# Designing a helical minibinder for a loop-rich site on orotate phosphoribosyltransferase

A surface made largely of polar and charged loops poses an awkward chemical problem. Water already solvates it well, so a binder has to make up for the hydrogen bonds it displaces. That was the task here for an 83-residue helical minibinder against orotate phosphoribosyltransferase from Agaricomycotina, an enzyme of pyrimidine biosynthesis. All structures and all gains or losses in binding were computed, and none was checked by measurement.

Target sequence: MTTSSLPNYKSQLIEHAMSVDALKFGTFTLKSGRISPYFFNAGLLCTGPILATLASAYAATIIEAQSSSPSSNALPKFDVLFGPAYKGIPFASTTALLLHTQHNIQVGFAYDRKEAKDHGEGGMMVGVPVQGKKVVILDDVMTSGKAVRGAIDTVKANGGEVVGVVQALDREEVGQDGVSSTVKEVEDLVGQGRVQSILKMRDLMIWLEKNGMQKELTDMREYWQQYGLKN

Starting binder: DTLEELEEDLEAIRRDHVRRSRPTVRRLWEIEEDLEEMAQEQNPDKKEQERLEREYARLEKIRDRYMRRYRRLVARRIRRFLQ

A model of the two together, with the target as the first chain:
């Protein structure tokens, strides 16, 4: 199934996330009232082995997005990975490490403090200074976009430029207003094609089909029909 | 009335709807994020959970009013084109 196959880093992340119940297929009532055929909890991605899988997947996504292909909106070369507190901090640090060890790419990492944000100014920055630097933000799932927009503001206030965002999962569904996409809103801030994702809902459907999980695949297709971003 | 004019007007209606509903939709998602995080805490603040649930219910009603407005504006514009 050449046109439906997934890169190894995507299938490895799906399988590992399922093994720790971070990704589940079934019937889940979301707070919005939508009946989702799957659930993803990045909070369960918190052991050494799965962090290695996740960081390798972030790194591979970054490398793939930096391709010189003229048909892609490529992620530019950058200097710093930024991890919004608190979940993003381990993602930024482990991904910087694996970019070095697996891909011979040298980037720094930085993060902010939540408490500093509560005082009406940008967060207190920790890590590599961002002044004059190009920054990529890592996030798990961009829902409201609050963490990412806050990180953009903080980096800008400290003289840096956010040139991309990489999230673990894009659900590819319309917002609660029936029409909007947080991904598109953030692309308006950082540039077209500069919000990248390790996994998309369509990747999950490809994986389900390859693994013969037809009930789950049917449920995913029905959900996609109803709520998917069809752009 | 041309198809191009219809598409331009529908895009303007979409942009206005997104702009008007954005604070409500963003707050709904922020509450969802907070409630999800609290559900994984060992000792969540139950009074705060209840407060967030009530705020969520109120904002859902506001979001629904924006959705009805949006649908009405789109339907009206499409009817004009079909005349």
């Amino acid at each position: 199934m050449t046109t439906s196959s997934l890169p190894n880093y995507k299938s490895q992340l799906i399988e590992h996330a399922m093994s720790v119940d971070a990704l589940k297929f079934g019937t889940f009532t979301l707070k919005s009232g939508r009946i989702s055929p799957y659930f993803f909890n990045a909070g369960l991605l918190c052991t050494g082995p799965i962090l290695a899988t996740l960081a390798s997947a972030y790194a591979a996504t970054i490398i793939e997005a930096q391709s010189s292909s003229p048909s892609s909106n490529a992620l530019p070369k950058f200097d710093v990975l930024f991890g919004p507190a608190y979940k993003g901090i381990p993602f930024a640090s482990t991904t910087a490490l694996l970019l070095h060890t697996q891909h011979n790419i040298q980037v720094g990492f930085a993060y902010d403090r939540k408490e500093a944000k509560d005082h009406g100014e940008g967060g207190m920055m920790v890590g590599v200074p961002v002044q004059g630097k190009k920054v990529v933000i890592l996030d798990d799932v961009m829902t409201s976009g609050k963490a990412v927009r806050g990180a953009i503001d903080t980096v800008k206030a400290n003289g840096g430029e956010v040139v991309g965002v990489v999230q673990a999962l894009d659900r590819e569904e319309v917002g609660q207003d029936g029409v909007s996409s947080t991904v598109k809103e953030v692309e308006d801030l950082v540039g077209q094609g500069r919000v990248q994702s390790i996994l998309k809902m369509r990747d999950l459907m490809i994986w389900l089909e390859k693994n013969g999980m037809q009930k789950e695949l049917t449920d995913m297709r029905e959900y996609w029909q109803q709520y998917g971003l069809k752009n | 009335d041309t198809l191009e004019e219809l598409e331009e007007d529908l895009e303007a209606i979409r942009r206005d709807h997104v702009r008007r509903s954005r604070p409500t939709v963003r707050r709904l998602w922020e509450i969802e994020e907070d409630l999800e995080e609290m559900a994984q805490e060992q000792n969540p603040d139950k009074k705060e959970q209840e407060r967030l649930e009530r705020e969520y219910a109120r904002l859902e009603k506001i979001r629904d009013r924006y959705m009805r407005r949006y649908r009405r504006l789109v339907a009206r514009r499409i009817r004009r084109f079909l005349q």

Each mutant was made from, and compared with, the best design so far, called the working design.

## 1. E33L

Glu33, on the binder's first helix, hydrogen-bonded to target Thr143 and Ser144, including the serine's backbone. The leucine mutant was predicted to bind worse and was dropped. It could not be placed reliably on the target, probably because a hydrocarbon side chain offers the loop's polar groups no hydrogen-bond partner.

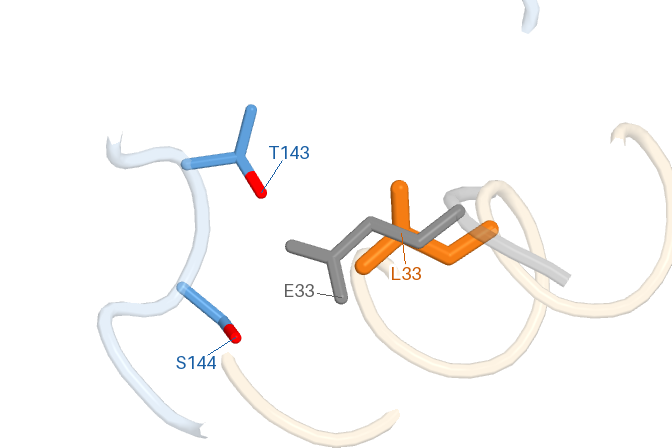
E33L beside target Thr143 and Ser144, with the old side chain in gray, the new one in orange and target residues in blue. Here and below, any dashes link polar atoms that lie close in one sampled model; only those that persist from model to model count as bonds in the text.

## 2. E36L

One turn along, binder Glu36 only grazed target Phe39. Leucine ranked about the same, so the starting design stayed. Leu36 found no consistent partner, which suggests that it sat poorly for packing against the ring. Elsewhere, binder Ser21 gained a hydrogen bond to target Asp177, while binder Glu32 lost its bond to target Gln176.

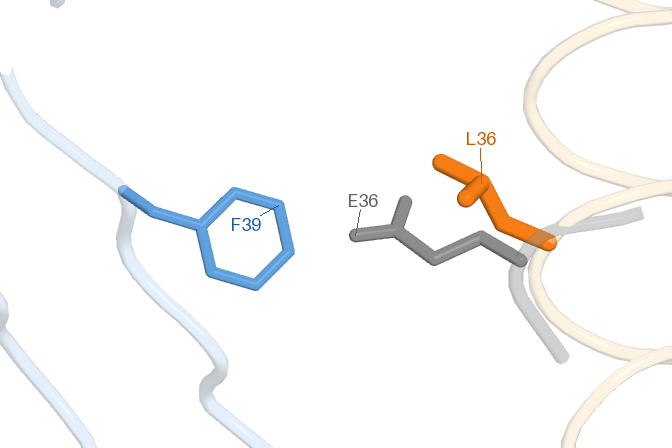
E36L near target Phe39.

## 3. R14Y

Arg14, early in the binder's first helix, lay against target Val179. Tyrosine was expected to hurt badly and was rejected. No dependable binding mode emerged. A rigid, neutral ring may be unable to follow the path of a flexible, charged side chain past the valine.

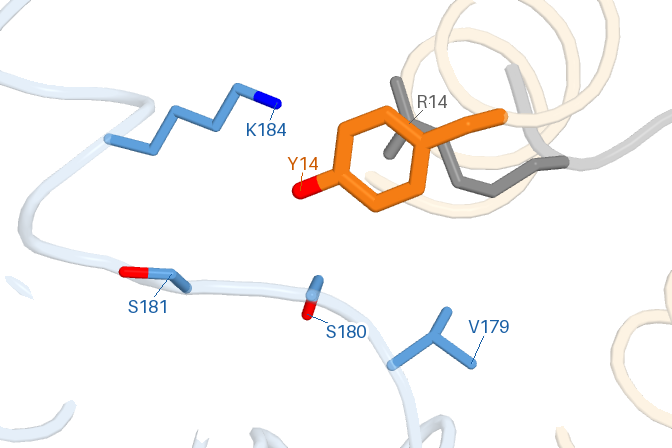
R14Y with target Val179, Ser180, Ser181 and Lys184.

## 4. R14K

The same arginine, resting on target Val179, was next changed to lysine. This mutant was expected to be a stronger binder and became the working design. Lys14 kept the valine contact, while binder Gln40 lost its hydrogen bond to target Asn41. Lysine retains a flexible hydrocarbon stem and a positive tip, which may be why it fitted, but the contacts did not explain its advantage.

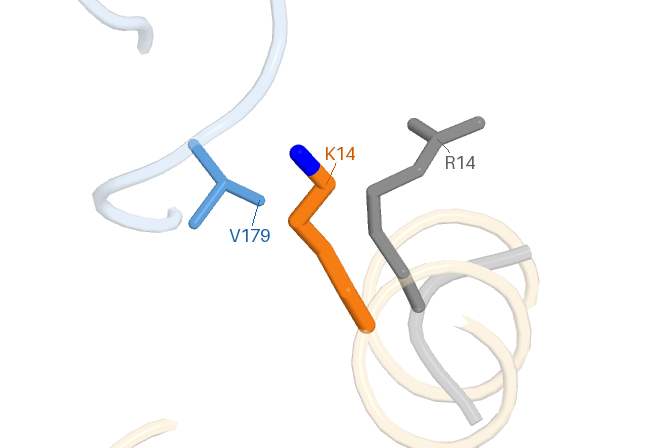
R14K next to target Val179.

## 5. S21N and E32D

On the binder's first helix, Ser21 hydrogen-bonded to target Asp177, while Glu32 leaned on target Lys31 and hydrogen-bonded to Gln176. The double mutant ranked lower and was discarded. Asn21 still touched Asp177 and Asp32 still touched Lys31, but the hydrogen bonds were gone, as was the salt bridge from binder Glu53 to Lys31. Altered reach probably spoiled the polar geometry, though neither change could be blamed alone.

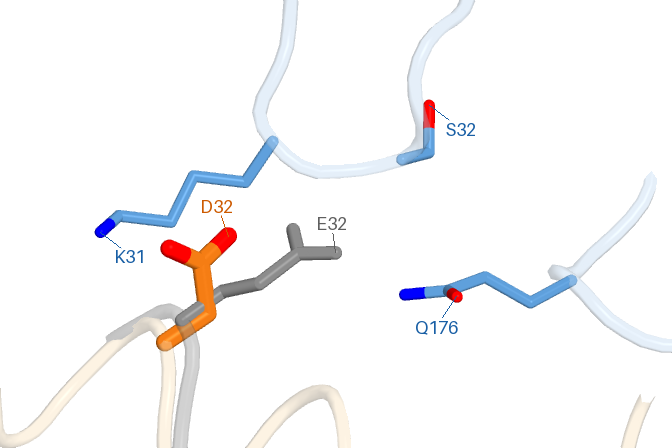
E32D with target Lys31, Ser32 and Gln176.

## 6. R63H

Arg63, on the binder's second helix, lay along target Gln176 and hydrogen-bonded to it. With histidine, the design was predicted to bind far worse, so arginine stayed. The complex could not be modelled with confidence. Histidine is shorter and mostly neutral, and likely could not reach the glutamine in the same way.

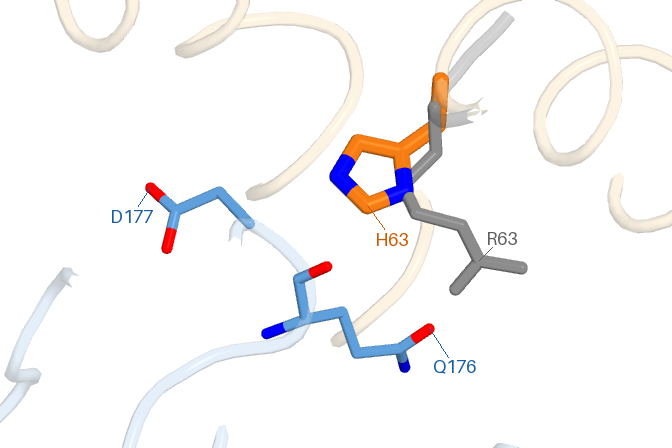
R63H overlaid on the earlier design's pose, with target Gln176 and Asp177.

## 7. E33V

Binder Glu33, the hydrogen-bond partner of target Thr143 and Ser144, was changed to valine. The result was expected to be a weaker binder and was not kept. Val33 merely brushed Thr143. As with leucine, the likely cost was removing the carboxylate that engaged this loop.

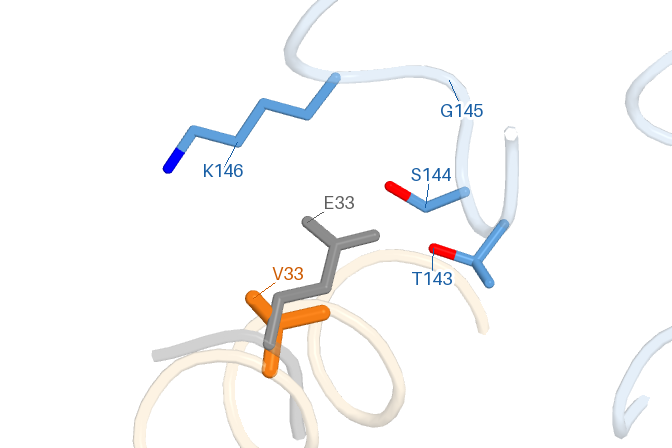
E33V beside target Thr143, Ser144, Gly145 and Lys146.

## 8. K14L

Binder Lys14, in contact with target Val179, became leucine. The mutant ranked far lower, and lysine was retained. Its placement on the target was uncertain. Leucine beside valine looks natural, but together with the tyrosine result, this suggested that the position needed a long, flexible chain, a positive charge, or both.

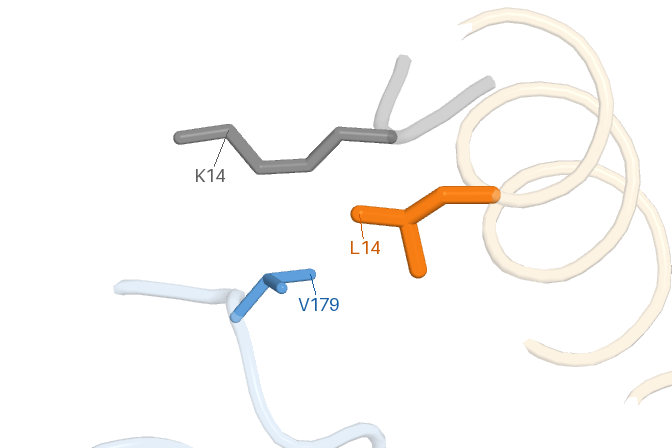
K14L next to target Val179.

## 9. Y70E

Tyr70 met target Val179 from the binder's second helix. Glutamate was expected to hurt severely and was rejected. The model gave no trustworthy arrangement of the two chains. Replacing a broad ring with a carboxylate probably removed nonpolar cover from the valine and brought negative charge near a loop already carrying Asp177.

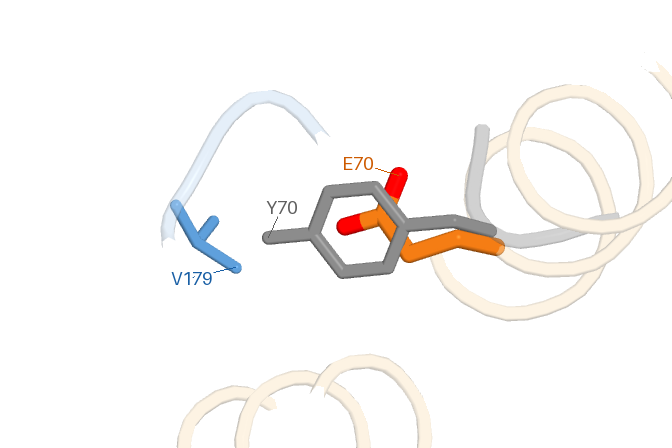
Y70E with target Val179.

## 10. E30Q

Binder Glu30, in the first helix, rested against target Lys146. The glutamine mutant was predicted to bind worse and was set aside. Gln30 kept that contact, so packing did not explain the difference. Charge is the likelier cause, since an acid complements target Lys146 and nearby Arg149 even without a direct salt bridge.

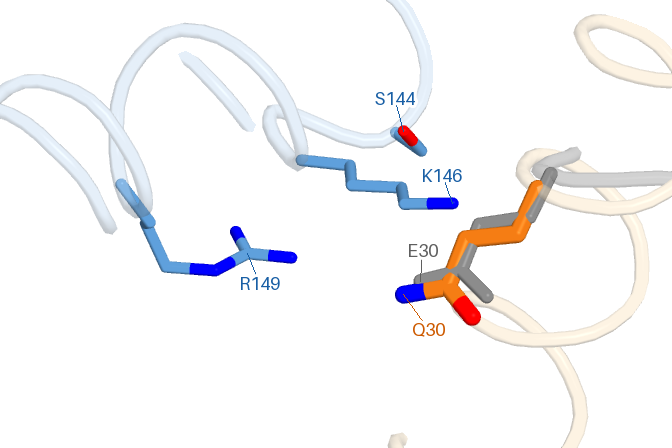
E30Q near target Ser144, Lys146 and Arg149.

## 11. V18N

Val18, a turn beyond Lys14 on the binder, packed against target Val179 and Ser180. Asparagine was expected to make a much weaker binder, so valine remained. No convincing complex was obtained. An amide is costly to bury without hydrogen-bond partners, and it plausibly disrupted the nonpolar packing around Val179.

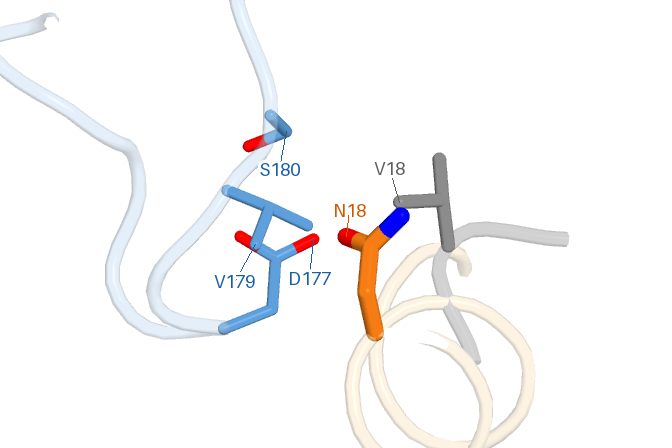
V18N with target Asp177, Val179 and Ser180.

## 12. E32M

Binder Glu32, which touched target Lys31 and hydrogen-bonded to Gln176, became methionine. This ranked lower and was dropped. Met32 lay against target Lys31 and Ser32 without the hydrogen bond. Binder Glu53 also lost its salt bridge to Lys31, and binder Val18 lost contact with target Val179. Both mutants altering position 32 broke that bridge, so glutamate may have helped to position the lysine.

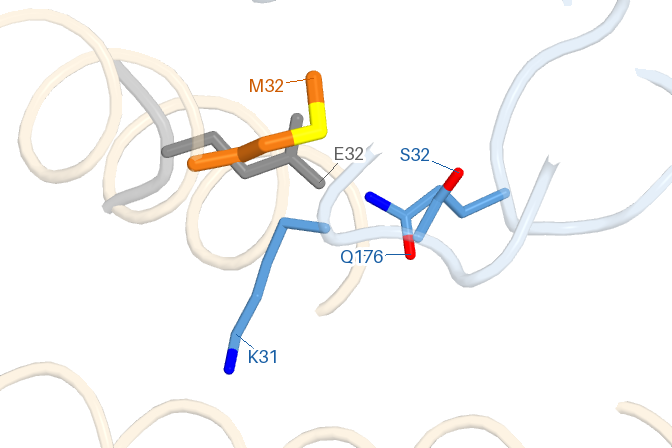
E32M beside target Lys31, Ser32 and Gln176.

## 13. R63K

Lysine replaced binder Arg63, which had both packed against and hydrogen-bonded to target Gln176. The change was expected to hurt and was not carried forward. Lys63 kept the packing but not the hydrogen bond, and a new salt bridge from binder Glu30 to target Arg149 evidently did not compensate. Positive charge alone seemed insufficient without arginine's reach and flat array of donors.

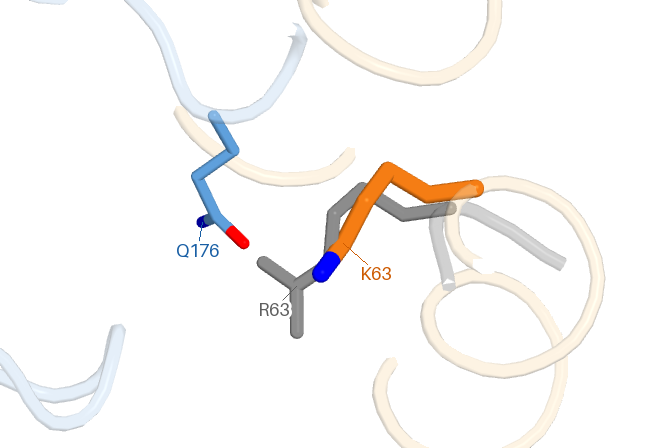
R63K next to target Gln176.

## 14. W29G

Trp29, on the binder's first helix, spanned two target loops, touching Thr143, Ser144, Gly175 and Gln176. The glycine mutant was predicted to bind better and became the working design, with Lys14 retained.

Gly29 made only glancing contact with Ser144. Binder Asp34 gained a salt bridge to target Lys146, while binder Arg22 lost its bridge to target Glu185. These contacts did not readily explain the gain, particularly as glycine usually destabilizes helices. Perhaps the bulky indole had crowded the loops.

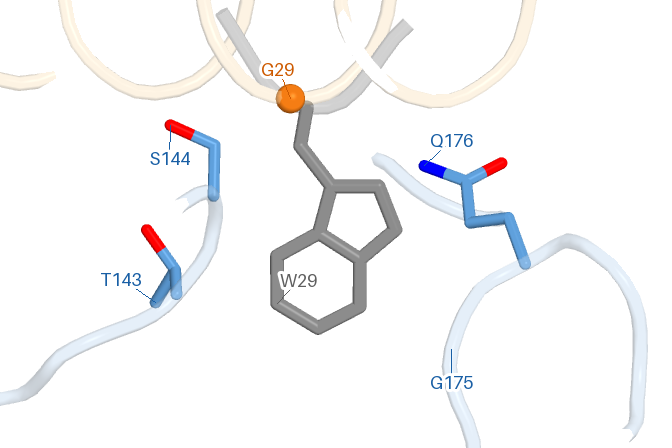
W29G with target Thr143, Ser144, Gly175 and Gln176.

## 15. E33D

Binder Glu33, still bonded to target Thr143 and Ser144, was shortened to aspartate. Predicted binding was essentially unchanged, and glutamate stayed. Asp33 hydrogen-bonded to both residues but no longer to the serine's backbone. Set against leucine and valine, this suggested that the carboxylate mattered more than its exact reach.

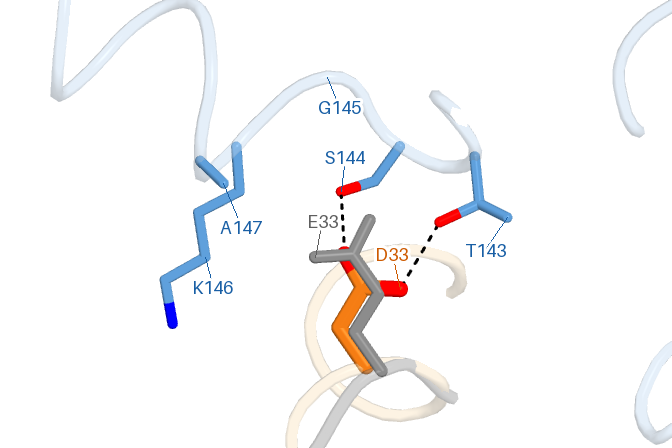
E33D beside the target stretch from Thr143 to Ala147.

## 16. E36Q and Q40N

Late in the binder's first helix, Glu36 had no consistent target partner, and Gln40 was again hydrogen-bonded to target Asn41. Together the changes were expected to help, and both were kept.

Gln36 lightly touched target Phe39, Phe40 and Asn41, and Asn40 preserved the bond to Asn41. Binder Glu33 now packed against target Thr143 and bonded to its backbone instead of its side chain, while binder Asp34 lost its bridge to target Lys146. Shedding an unpaired charge and shortening a neighboring amide may have let the helix settle better, but neither change was tested alone.

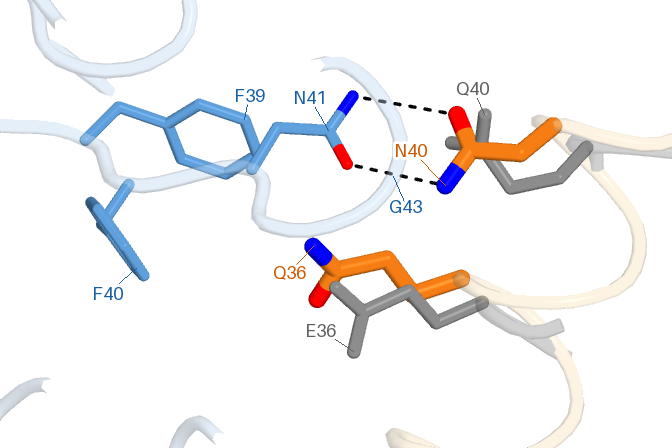
E36Q and Q40N with target Phe39, Phe40, Asn41 and Gly43.

## The final design

The best design carried R14K, W29G, E36Q and Q40N. It was predicted to bind far better than the start, and its interface was modelled with confidence.

Final binder: DTLEELEEDLEAIKRDHVRRSRPTVRRLGEIEEDLQEMANEQNPDKKEQERLEREYARLEKIRDRYMRRYRRLVARRIRRFLQ

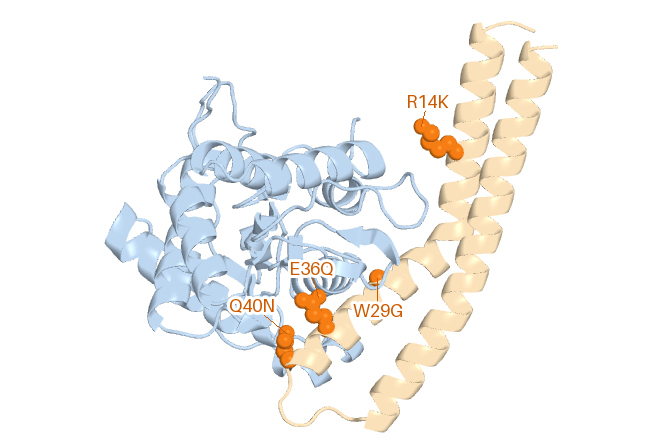
The final complex, with the target in pale blue, the binder in pale orange and side chains that differ from the start as orange spheres.

## What this target wants from a binder

The predictions were most sensitive around the target loop from Gln176 to Ser180. They favored surrounding Val179 with a flexible cation at binder position 14, preferably lysine, a nonpolar residue such as valine at 18, and a ring such as tyrosine at 70. Against target Gln176, they preferred arginine at binder position 63 to lysine or histidine.

They also favored acids on the binder: a carboxylate at 33 for target Thr143 and Ser144, Glu30 near target Lys146, and Glu32 with Glu53 around target Lys31. Glycine ranked above tryptophan at binder position 29, and the Gln36 and Asn40 pair suited the region around target Asn41.

The models argued against tyrosine or leucine at 14, an amide at 18, an acid at 70, and replacing the acids at 30, 32 or 33 with uncharged side chains. Overall, they favored keeping nonpolar packing around Val179 and meeting the other loops with well-placed polar groups.